Mutational review of a minibinder against an Enterococcus DUF1642 protein

Target, a DUF1642 domain-containing protein from Enterococcus (possibly a single domain of it): MNKKELISILEGLEGDSFIEKYNEGYDQAVRECLIAAKQLDEPKKVVVPPIIDKFIRENEDPIYEICAWSDHYSSDGRTCEDSKLSAVINWYGKNSNEFYRAVINGYEVKEETLYYVELPEIGYLNNEDGGIKHTEQEIKAIDERYLAFAVKVDGE

Starting design, a 67-residue minibinder: SEQVMRKVLKLVVKWLKRRLKRYQRAMAETLAETKSPRKREKARRQFERAIRKLKNAIARIEASLAQ

In silico complex, binder last:
């Protein structure tokens, strides 16, 4: 089966809107699958942040997982408890095509600037497995106001 | 890129099978909740058409994966 045949099959499925309430997340996933299929011939690998690299490596079916999490949180990118998952959902919401290309075609990992966050009277913000060095996006996922205490880690 | 195409086809089959299960469940629920015989039969035909399209798409993709 070639790319054109796959796209034709998937486009034939999009027209069944009579049961739209049952198609919420899956219609979006089918559309996004079509976008990924149309991009199969892209020669240049996308660049993703390290947190996206980690998510892709840790999940056997990353596209299924991110679609399920996105639907669960009503596409707001809000998470109730997990700041790392919240950052992944937020990035996916802004970069869904790049996410699909990364999983399907492979990707390169973006080198990201890291920061210490020194909170008054508390000390350095420690993110369990991440330690005391954080990306800007990781800090924002916890509390955007913490950016005021961020100090760039030199390119040591 | 034949390896990339096979990976995409496997992912698409997984997604379509999940959609198929969802439609089958939605059909059962709709038929159970719809009291009008005329509306129930209309809903049955609409769901059966959509389910058949999904089954046909899955079968075509799985046949390609088998080769």
């Amino acid at each position: 089966m070639n790319k054109k045949e796959l796209i034709s099959i998937l486009e034939g499925l999009e027209g069944d809107s009579f049961i739209e309430k049952y198609n919420e997340g899956y219609d979006q996933a089918v559309r996004e699958c079509l976008i990924a299929a149309k991009q199969l011939d892209e020669p240049k690998k996308v660049v993703v942040p390290p947190i996206i690299d980690k998510f892709i490596r840790e999940n056997e079916d990353p596209i299924y997982e991110i679609c399920a999490w996105s639907d669960h949180y009503s596409s707001d990118g809000r998470t109730c408890e997990d700041s790392k998952l919240s950052a992944v959902i937020n990035w996916y919401g802004k970069n869904s095509n790049e996410f699909y290309r990364a999983v399907i075609n492979g990707y390169e990992v973006k080198e990201e600037t890291l920061y210490y966050v020194e909170l008054p009277e508390i000390g350095y913000l420690n993110n369990e497995d991440g330690g005391i060095k954080h990306t800007e996006q990781e800090i924002k996922a916890i509390d955007e106001r913490y950016l005021a205490f961020a100090v760039k880690v030199d390119g040591e | 890129s034949e390896q990339v195409m096979r990976k995409v086809l496997k992912l698409v089959v997984k997604w379509l099978k999940r959609r198929l299960k969802r439609y089958q469940r939605a059909m059962a629920e709709t038929l159970a909740e719809t009291k009008s015989p005329r509306k129930r039969e209309k809903a049955r035909r609409q769901f059966e058409r959509a389910i058949r399209k999904l089954k046909n798409a899955i079968a075509r993709i799985e046949a390609s994966l088998a080769q």

The binder starts with two helices against a mostly helical site. Helix 1 runs from target I104 and L40, past C33 and I63, to Y22 and Y26, forming salt bridges with target D61 and D27. Helix 2 returns along target F18, L13, I9 and M1.

The structures and binding effects described here are inferred by computation, not observed. Each design mutates the reference, meaning the best design so far, and is compared with it. Residues belong to the binder unless marked as the target's.

Design 1. Computationally, the binder carrying A57I binds less well than the reference. A57, on helix 2, rests against target L13, and with isoleucine there the complex has no reliable pose. A larger, beta-branched side chain may not fit where the helix comes this close to the target. The starting design remains the reference.

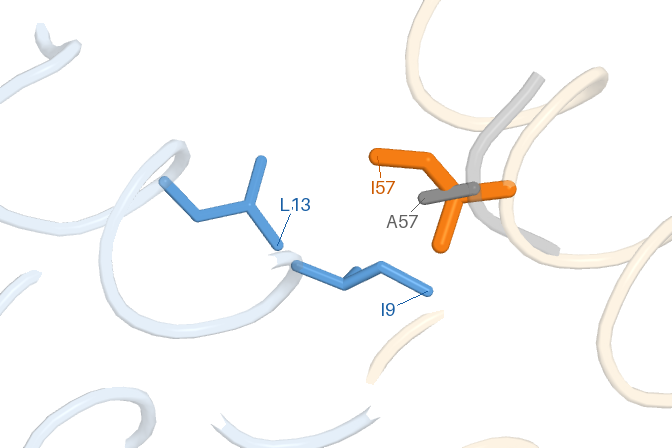
A57I beside target I9 and L13, with the old side chain in gray, the new one in orange and target residues in blue. The close-ups each come from a single predicted structure, whose polar contacts are dashed; a bond that most other predictions lack is treated as absent in the text.

Design 2. With A57M and R60K, the predicted grip on the target is looser than before. These helix 2 positions lie against target L13 and I9, respectively, and again no dependable pose emerges. Crowding at 57 would explain both this result and design 1, although R60K may contribute. Neither mutation is kept.

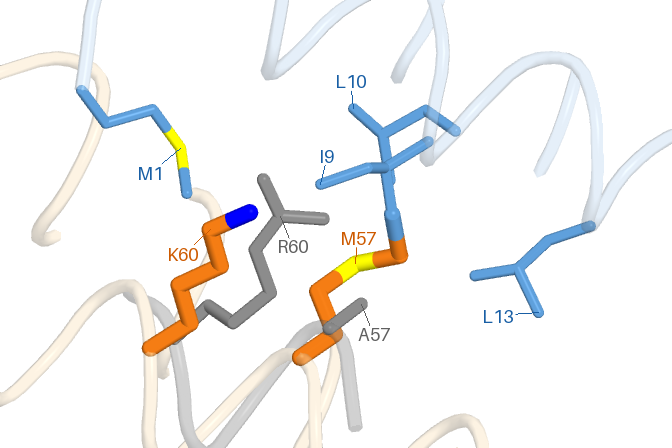
A57M and R60K with target M1, I9, L10 and L13.

Design 3. Predicted binding strength for the V4S, W15F variant is higher than for the reference. Near the start of helix 1, valine only packs on target I104, whereas serine hydrogen bonds to its backbone and to target N105. Position 15 trades target C33 and I63 for Y26, V30, Y64 and C67. L11 and K14 gain contact with target I63 and Y64, respectively, while R18 loses its salt bridge to target D61. The smaller ring may let the helix settle differently, but the two effects cannot be separated. This becomes the reference.

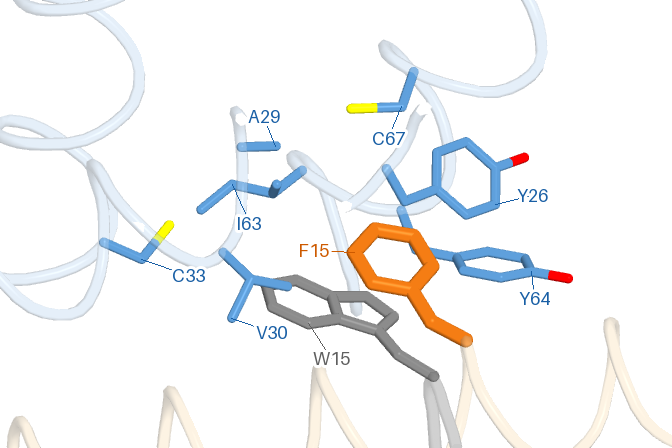
W15F among target Y26, V30, C33, I63, Y64 and C67.

Design 4. With L9I, L11F and R49F, the modelled interaction suffers. On helix 1, I9 only grazes target L6, which leucine packed against, and F11 keeps target I63 but loses Y64. On helix 2, R49 hardly reached target D16, and F49 finds no lasting partner. S64 also loses its hydrogen bond to the target M1 backbone. Poorer packing is plausible, though no single mutation can be blamed, and all are dropped.

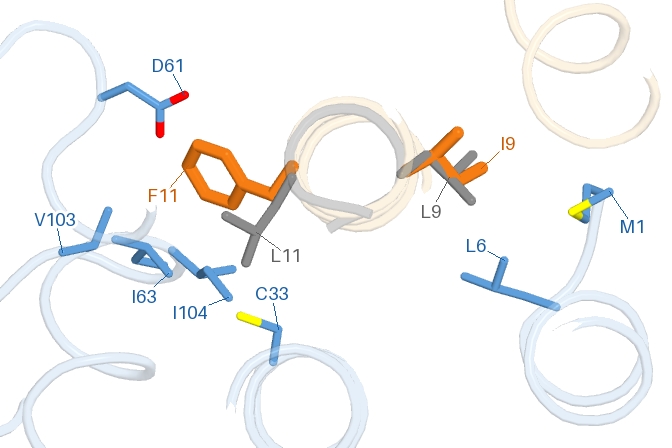
L11F and L9I with target M1, L6, C33, I63 and I104.

Design 5. R18A likely leaves complex formation unaffected in the model. R18, on helix 1, hydrogen bonds to target Y26 and packs against Y26 and Y64, while alanine scarcely reaches either. These contacts seem worth little, perhaps because ordering a flexible arginine costs about what it gains. The reference keeps R18.

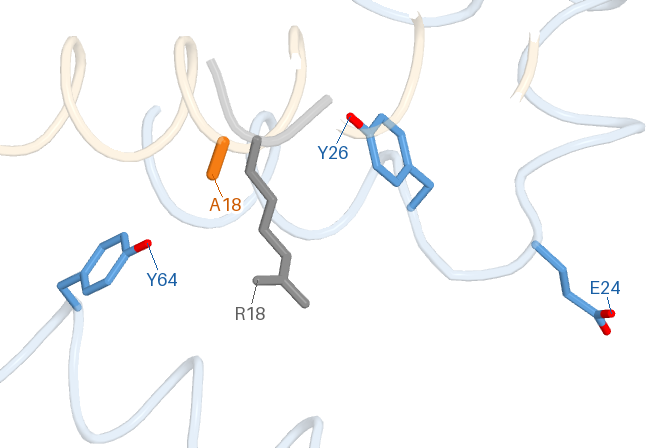
R18A near target E24, Y26 and Y64.

Design 6. Next to the reference, the K53R variant is predicted to bind better. Lysine at this helix 2 position only brushes target G12 and L13, but arginine hydrogen bonds to the G12 backbone. Its longer reach and broad guanidinium group probably make that possible. Elsewhere, R19 gives up its salt bridge with target D27 to lie along G25, Y26 and A29, and Y23 loses its hydrogen bond to target N23. K53R is carried forward.

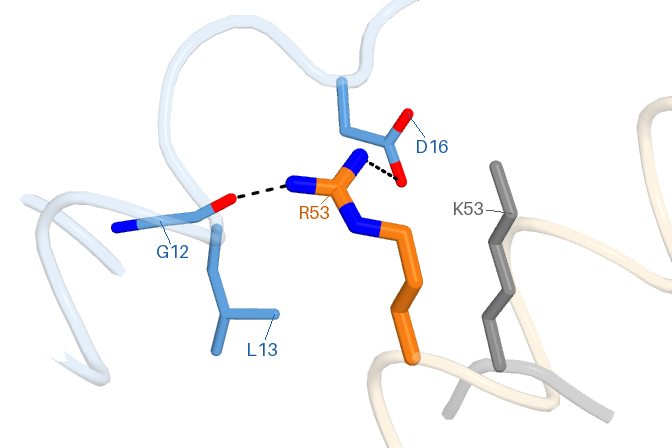
K53R with target G12, L13 and D16.

Design 7. Computationally, the binder carrying Y23L compares favorably with the reference. Tyrosine at this helix 1 position packs against target Y26, whereas leucine meets target I19. A50 gains packing on target F18 and I19, and R19 gains a hydrogen bond to target N23. A smaller aliphatic side chain may let both helices close around this hydrophobic patch. This is the new reference.

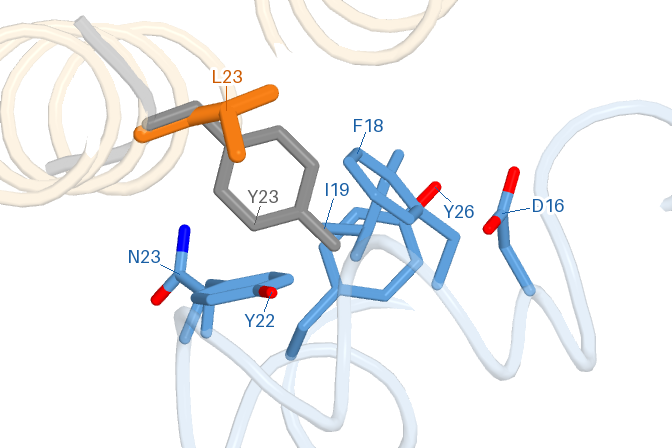
Y23L with target F18, I19, Y22, N23 and Y26.

Design 8. The R19S variant's predicted grip is no tighter or looser than before. R19, on helix 1, hydrogen bonds to target N23 and the E24 backbone and lies along G25, Y26 and A29. Serine retains only an N23 hydrogen bond and Y26 packing. R22 picks up a bond to target N23, which may compensate. The long side chain appears dispensable, but the reference stays as it is.

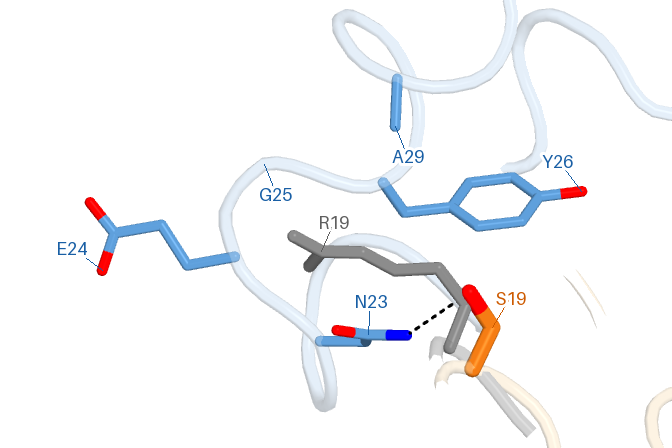
R19S beside target N23, E24, G25, Y26 and A29.

Design 9. Computed binding strength for the R53N variant is lower than for the reference. In the current reference, R53 both bonds to the target G12 backbone and forms a salt bridge with target D16. Asparagine, short and neutral, does neither and only skims target L13. Together with design 6, this suggests that the position needs arginine's reach and geometry as well as its charge. R53 stays.

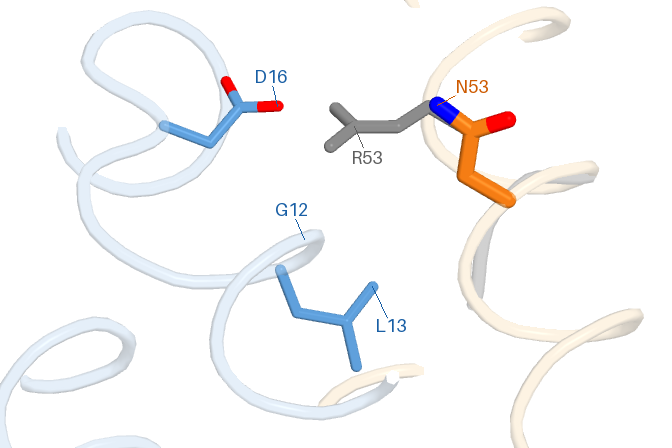
R53N with target G12, L13 and D16.

Design 10. With Q46L, the predicted interaction is unaffected. Glutamine and leucine both pack against target F18 from helix 2, so a more hydrophobic side chain brings no apparent benefit here. L54 loses contact with target Y26 at no evident net cost. The mutation is not adopted.

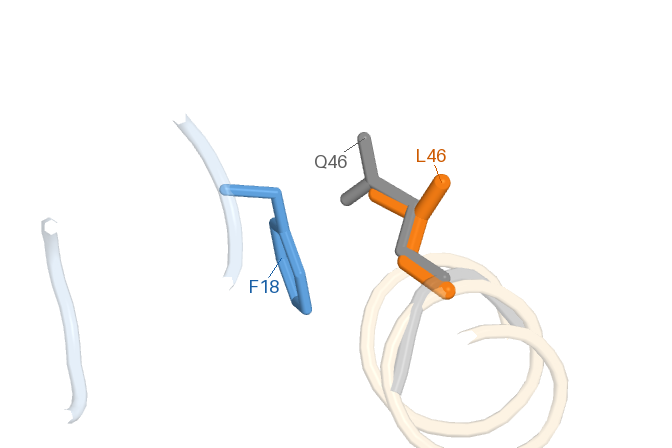
Q46L against target F18.

Design 11. Combining L11N, Q46I and R53K is predicted to disfavor complex formation strongly. No reliable pose remains. The replaced residues contacted target I63 (L11), F18 (Q46), and G12 and D16 (R53). Lysine at 53 is weaker than arginine but allowed a pose in earlier designs, so it probably is not the whole cause. Polar asparagine against target I63, or beta-branching at 46, may add to the damage. None is kept.

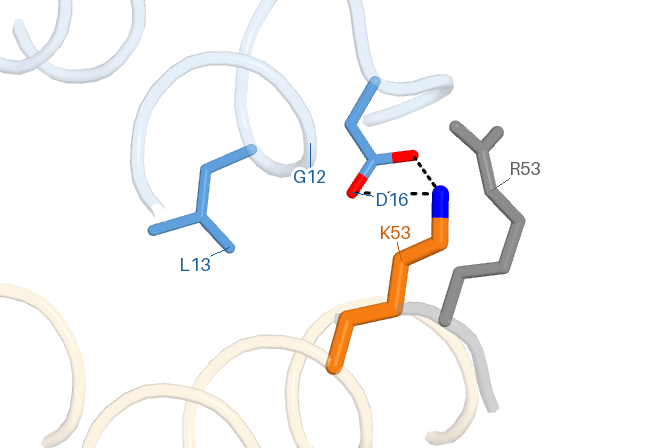
R53K near target G12, L13 and D16.

Design 12. Next to the reference, the L16F, F47N, A57M variant is predicted to bind far worse. It too lacks a trustworthy pose. L16 and A57 meet target L13 from different helices, and both become bulkier, while F47N removes the ring that sits against target F18 and Y22. Crowding and lost aromatic packing are both plausible, but their shares are unknown. The reference stands.

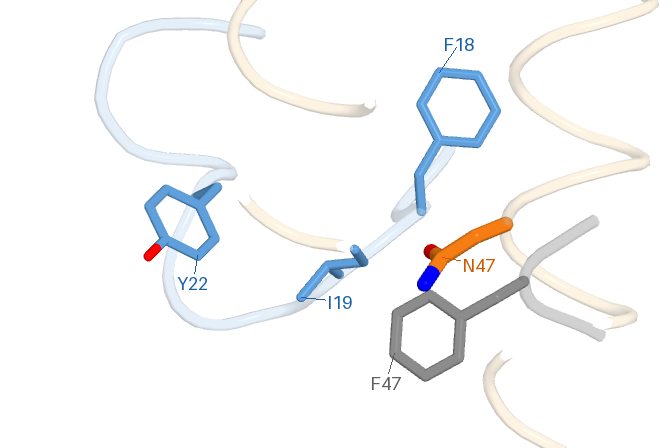
F47N with target F18, I19 and Y22.

Design 13. Computationally, the binder carrying A26R binds comparably to the reference. Alanine, late in helix 1, touches target Y22. Arginine keeps that contact and adds a hydrogen bond to the Y22 backbone. A bond at the rim of the site may gain little because water competes for it. A26 is retained.

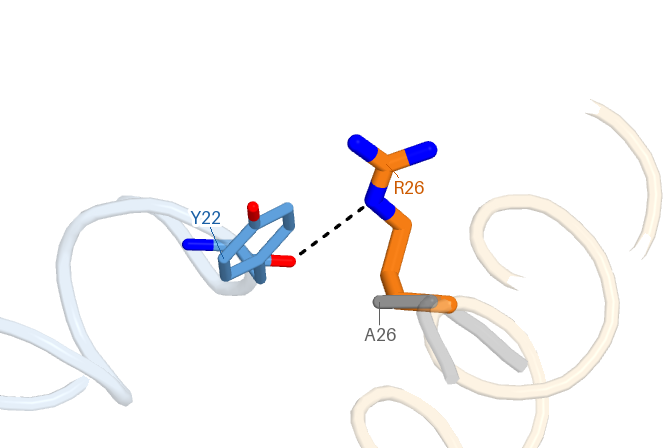
A26R beside target Y22.

Design 14. With L9K, L11M and K14F, all on helix 1, the predicted grip is tighter than before. K9 trades packing on target L6 for packing on M1 and a hydrogen bond to its backbone. Where L11 met only target I63, flexible methionine also reaches C33, A36 and Y100. F14 gives up lysine's salt bridge with target D61 but covers I63, Y64 and C67. Broader hydrophobic burial is a likely explanation, although this design does not separate the mutations. All are carried into the new reference.

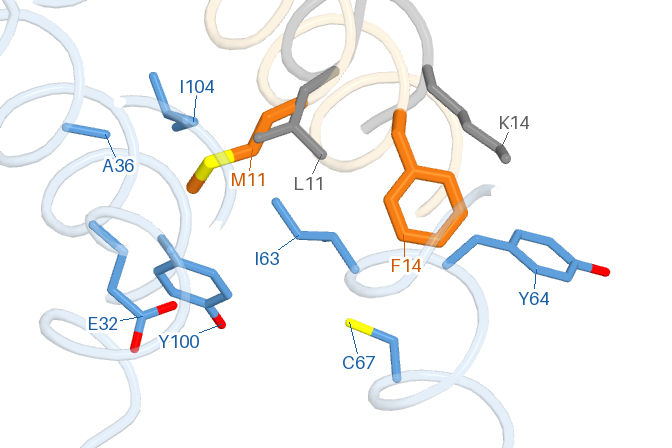
L11M and K14F among target A36, I63, Y64, C67 and Y100.

Design 15. Predicted binding strength for the K9M variant is level with the reference. Methionine still packs on target M1 but lacks the backbone hydrogen bond, and nearby M5 shifts from target L40 toward M1 and L6. Neither the charge nor the hydrogen bond of K9 therefore seems essential. The reference is unchanged.

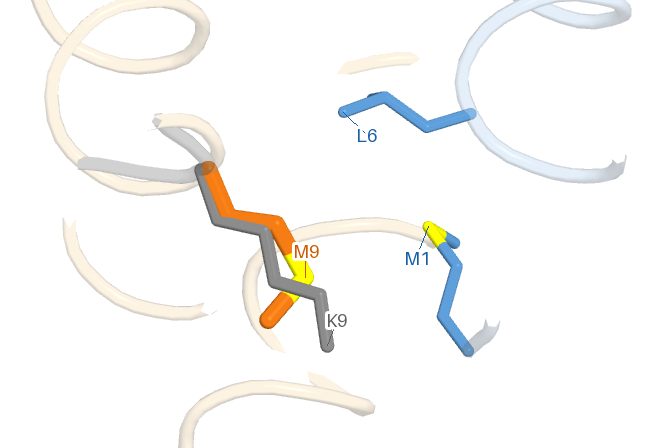
K9M with target M1 and L6.

Design 16. With M11Q, the modelled interaction suffers. Glutamine leaves the pocket formed by target C33, A36, I63 and Y100 and lies against I104 instead. The pose shifts, with S4 losing its hold on target I104 and K7 approaching the like charge of target K45. Since the two side chains are similar in length, the polar amide is the probable cause. M11 stays.

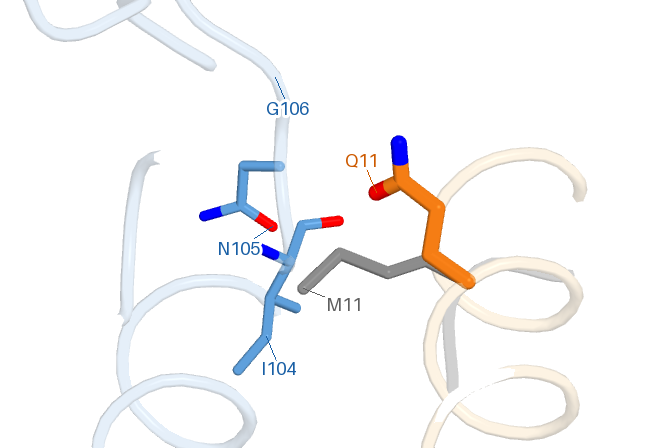
M11Q with target I104, N105 and G106, with the old binder laid onto the new pose.

Design 17. Combining A26Y and S64Q is predicted to disfavor complex formation strongly. Y26 on the binder packs more fully on target Y22 than alanine does, and Q64, at the end of helix 2, keeps serine's packing and backbone hydrogen bond with target M1. These contacts do not explain the loss. R19 does lose its hydrogen bonds to target N23 and E24, which may signal displacement, but the cause is uncertain. Both mutations are dropped.

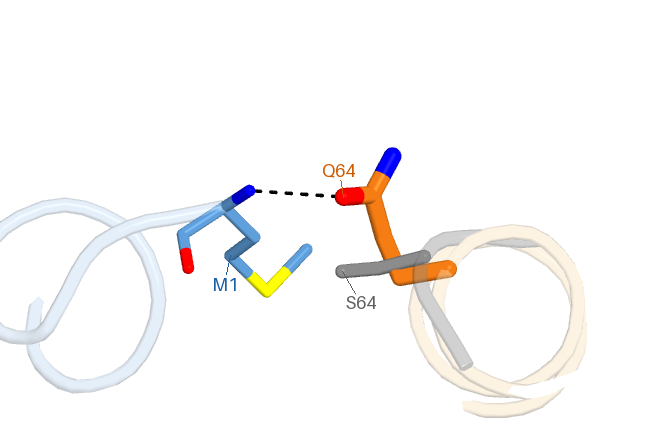
S64Q beside target M1.

Design 18. Next to the reference, the R19Y, R22G variant is predicted to bind worse. Y19 still covers target G25, Y26 and A29, but exchanges the hydrogen bonds to N23 and E24 for one to the G25 backbone. Position 22 hardly reaches target N23 in either form, and L54 loses target L13 and Y26. Glycine may destabilize helix 1, or the rigid ring may fit poorly. Neither mutation is kept.

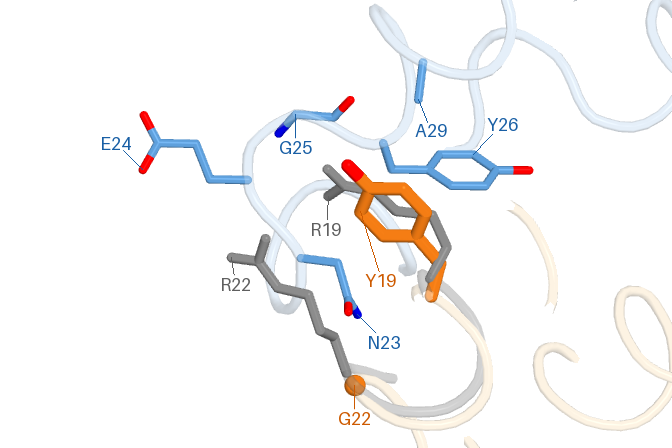
R19Y and R22G along target N23, E24, G25, Y26 and A29.

The best design overall is design 14, predicted to bind far better than the start and with a confidently modelled interface. It carries V4S, L9K, L11M, K14F, W15F, Y23L and K53R.

Final sequence: SEQSMRKVKKMVVFFLKRRLKRLQRAMAETLAETKSPRKREKARRQFERAIRRLKNAIARIEASLAQ

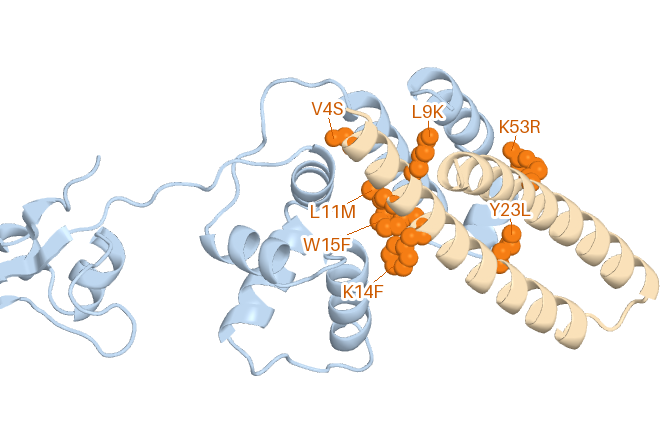
The whole final complex, with the target in pale blue, the binder in pale orange and side chains that differ from the start as orange spheres.

For this target, the predictions favor a hydrophobic face on helix 1 against target C33, A36, I63, Y64, C67 and Y100. Position 11 does best with a flexible nonpolar side chain such as methionine. Phenylalanines at 14 and 15 complete the patch, and serine at 4 bonds to the target I104 backbone, though each of these is tested only alongside other mutations. The best isolated evidence is for M11, for leucine at 23 against target I19, and for arginine at 53 reaching target G12 and D16. V8, V12, L16, F47, L54 and I61 supply further nonpolar packing, but none is tested alone.

Positions 9, 18, 19, 26 and 46 each accept at least one very different side chain with no predicted change, so adding a hydrogen bond or hydrophobic group there need not help. The predictions argue against enlarging A57 beside target L13, making position 11 polar, and shortening R53. Less certainly, because the evidence comes from combinations, they also discourage a bulkier 16, a polar 47, glycine at 22, and A26Y paired with S64Q.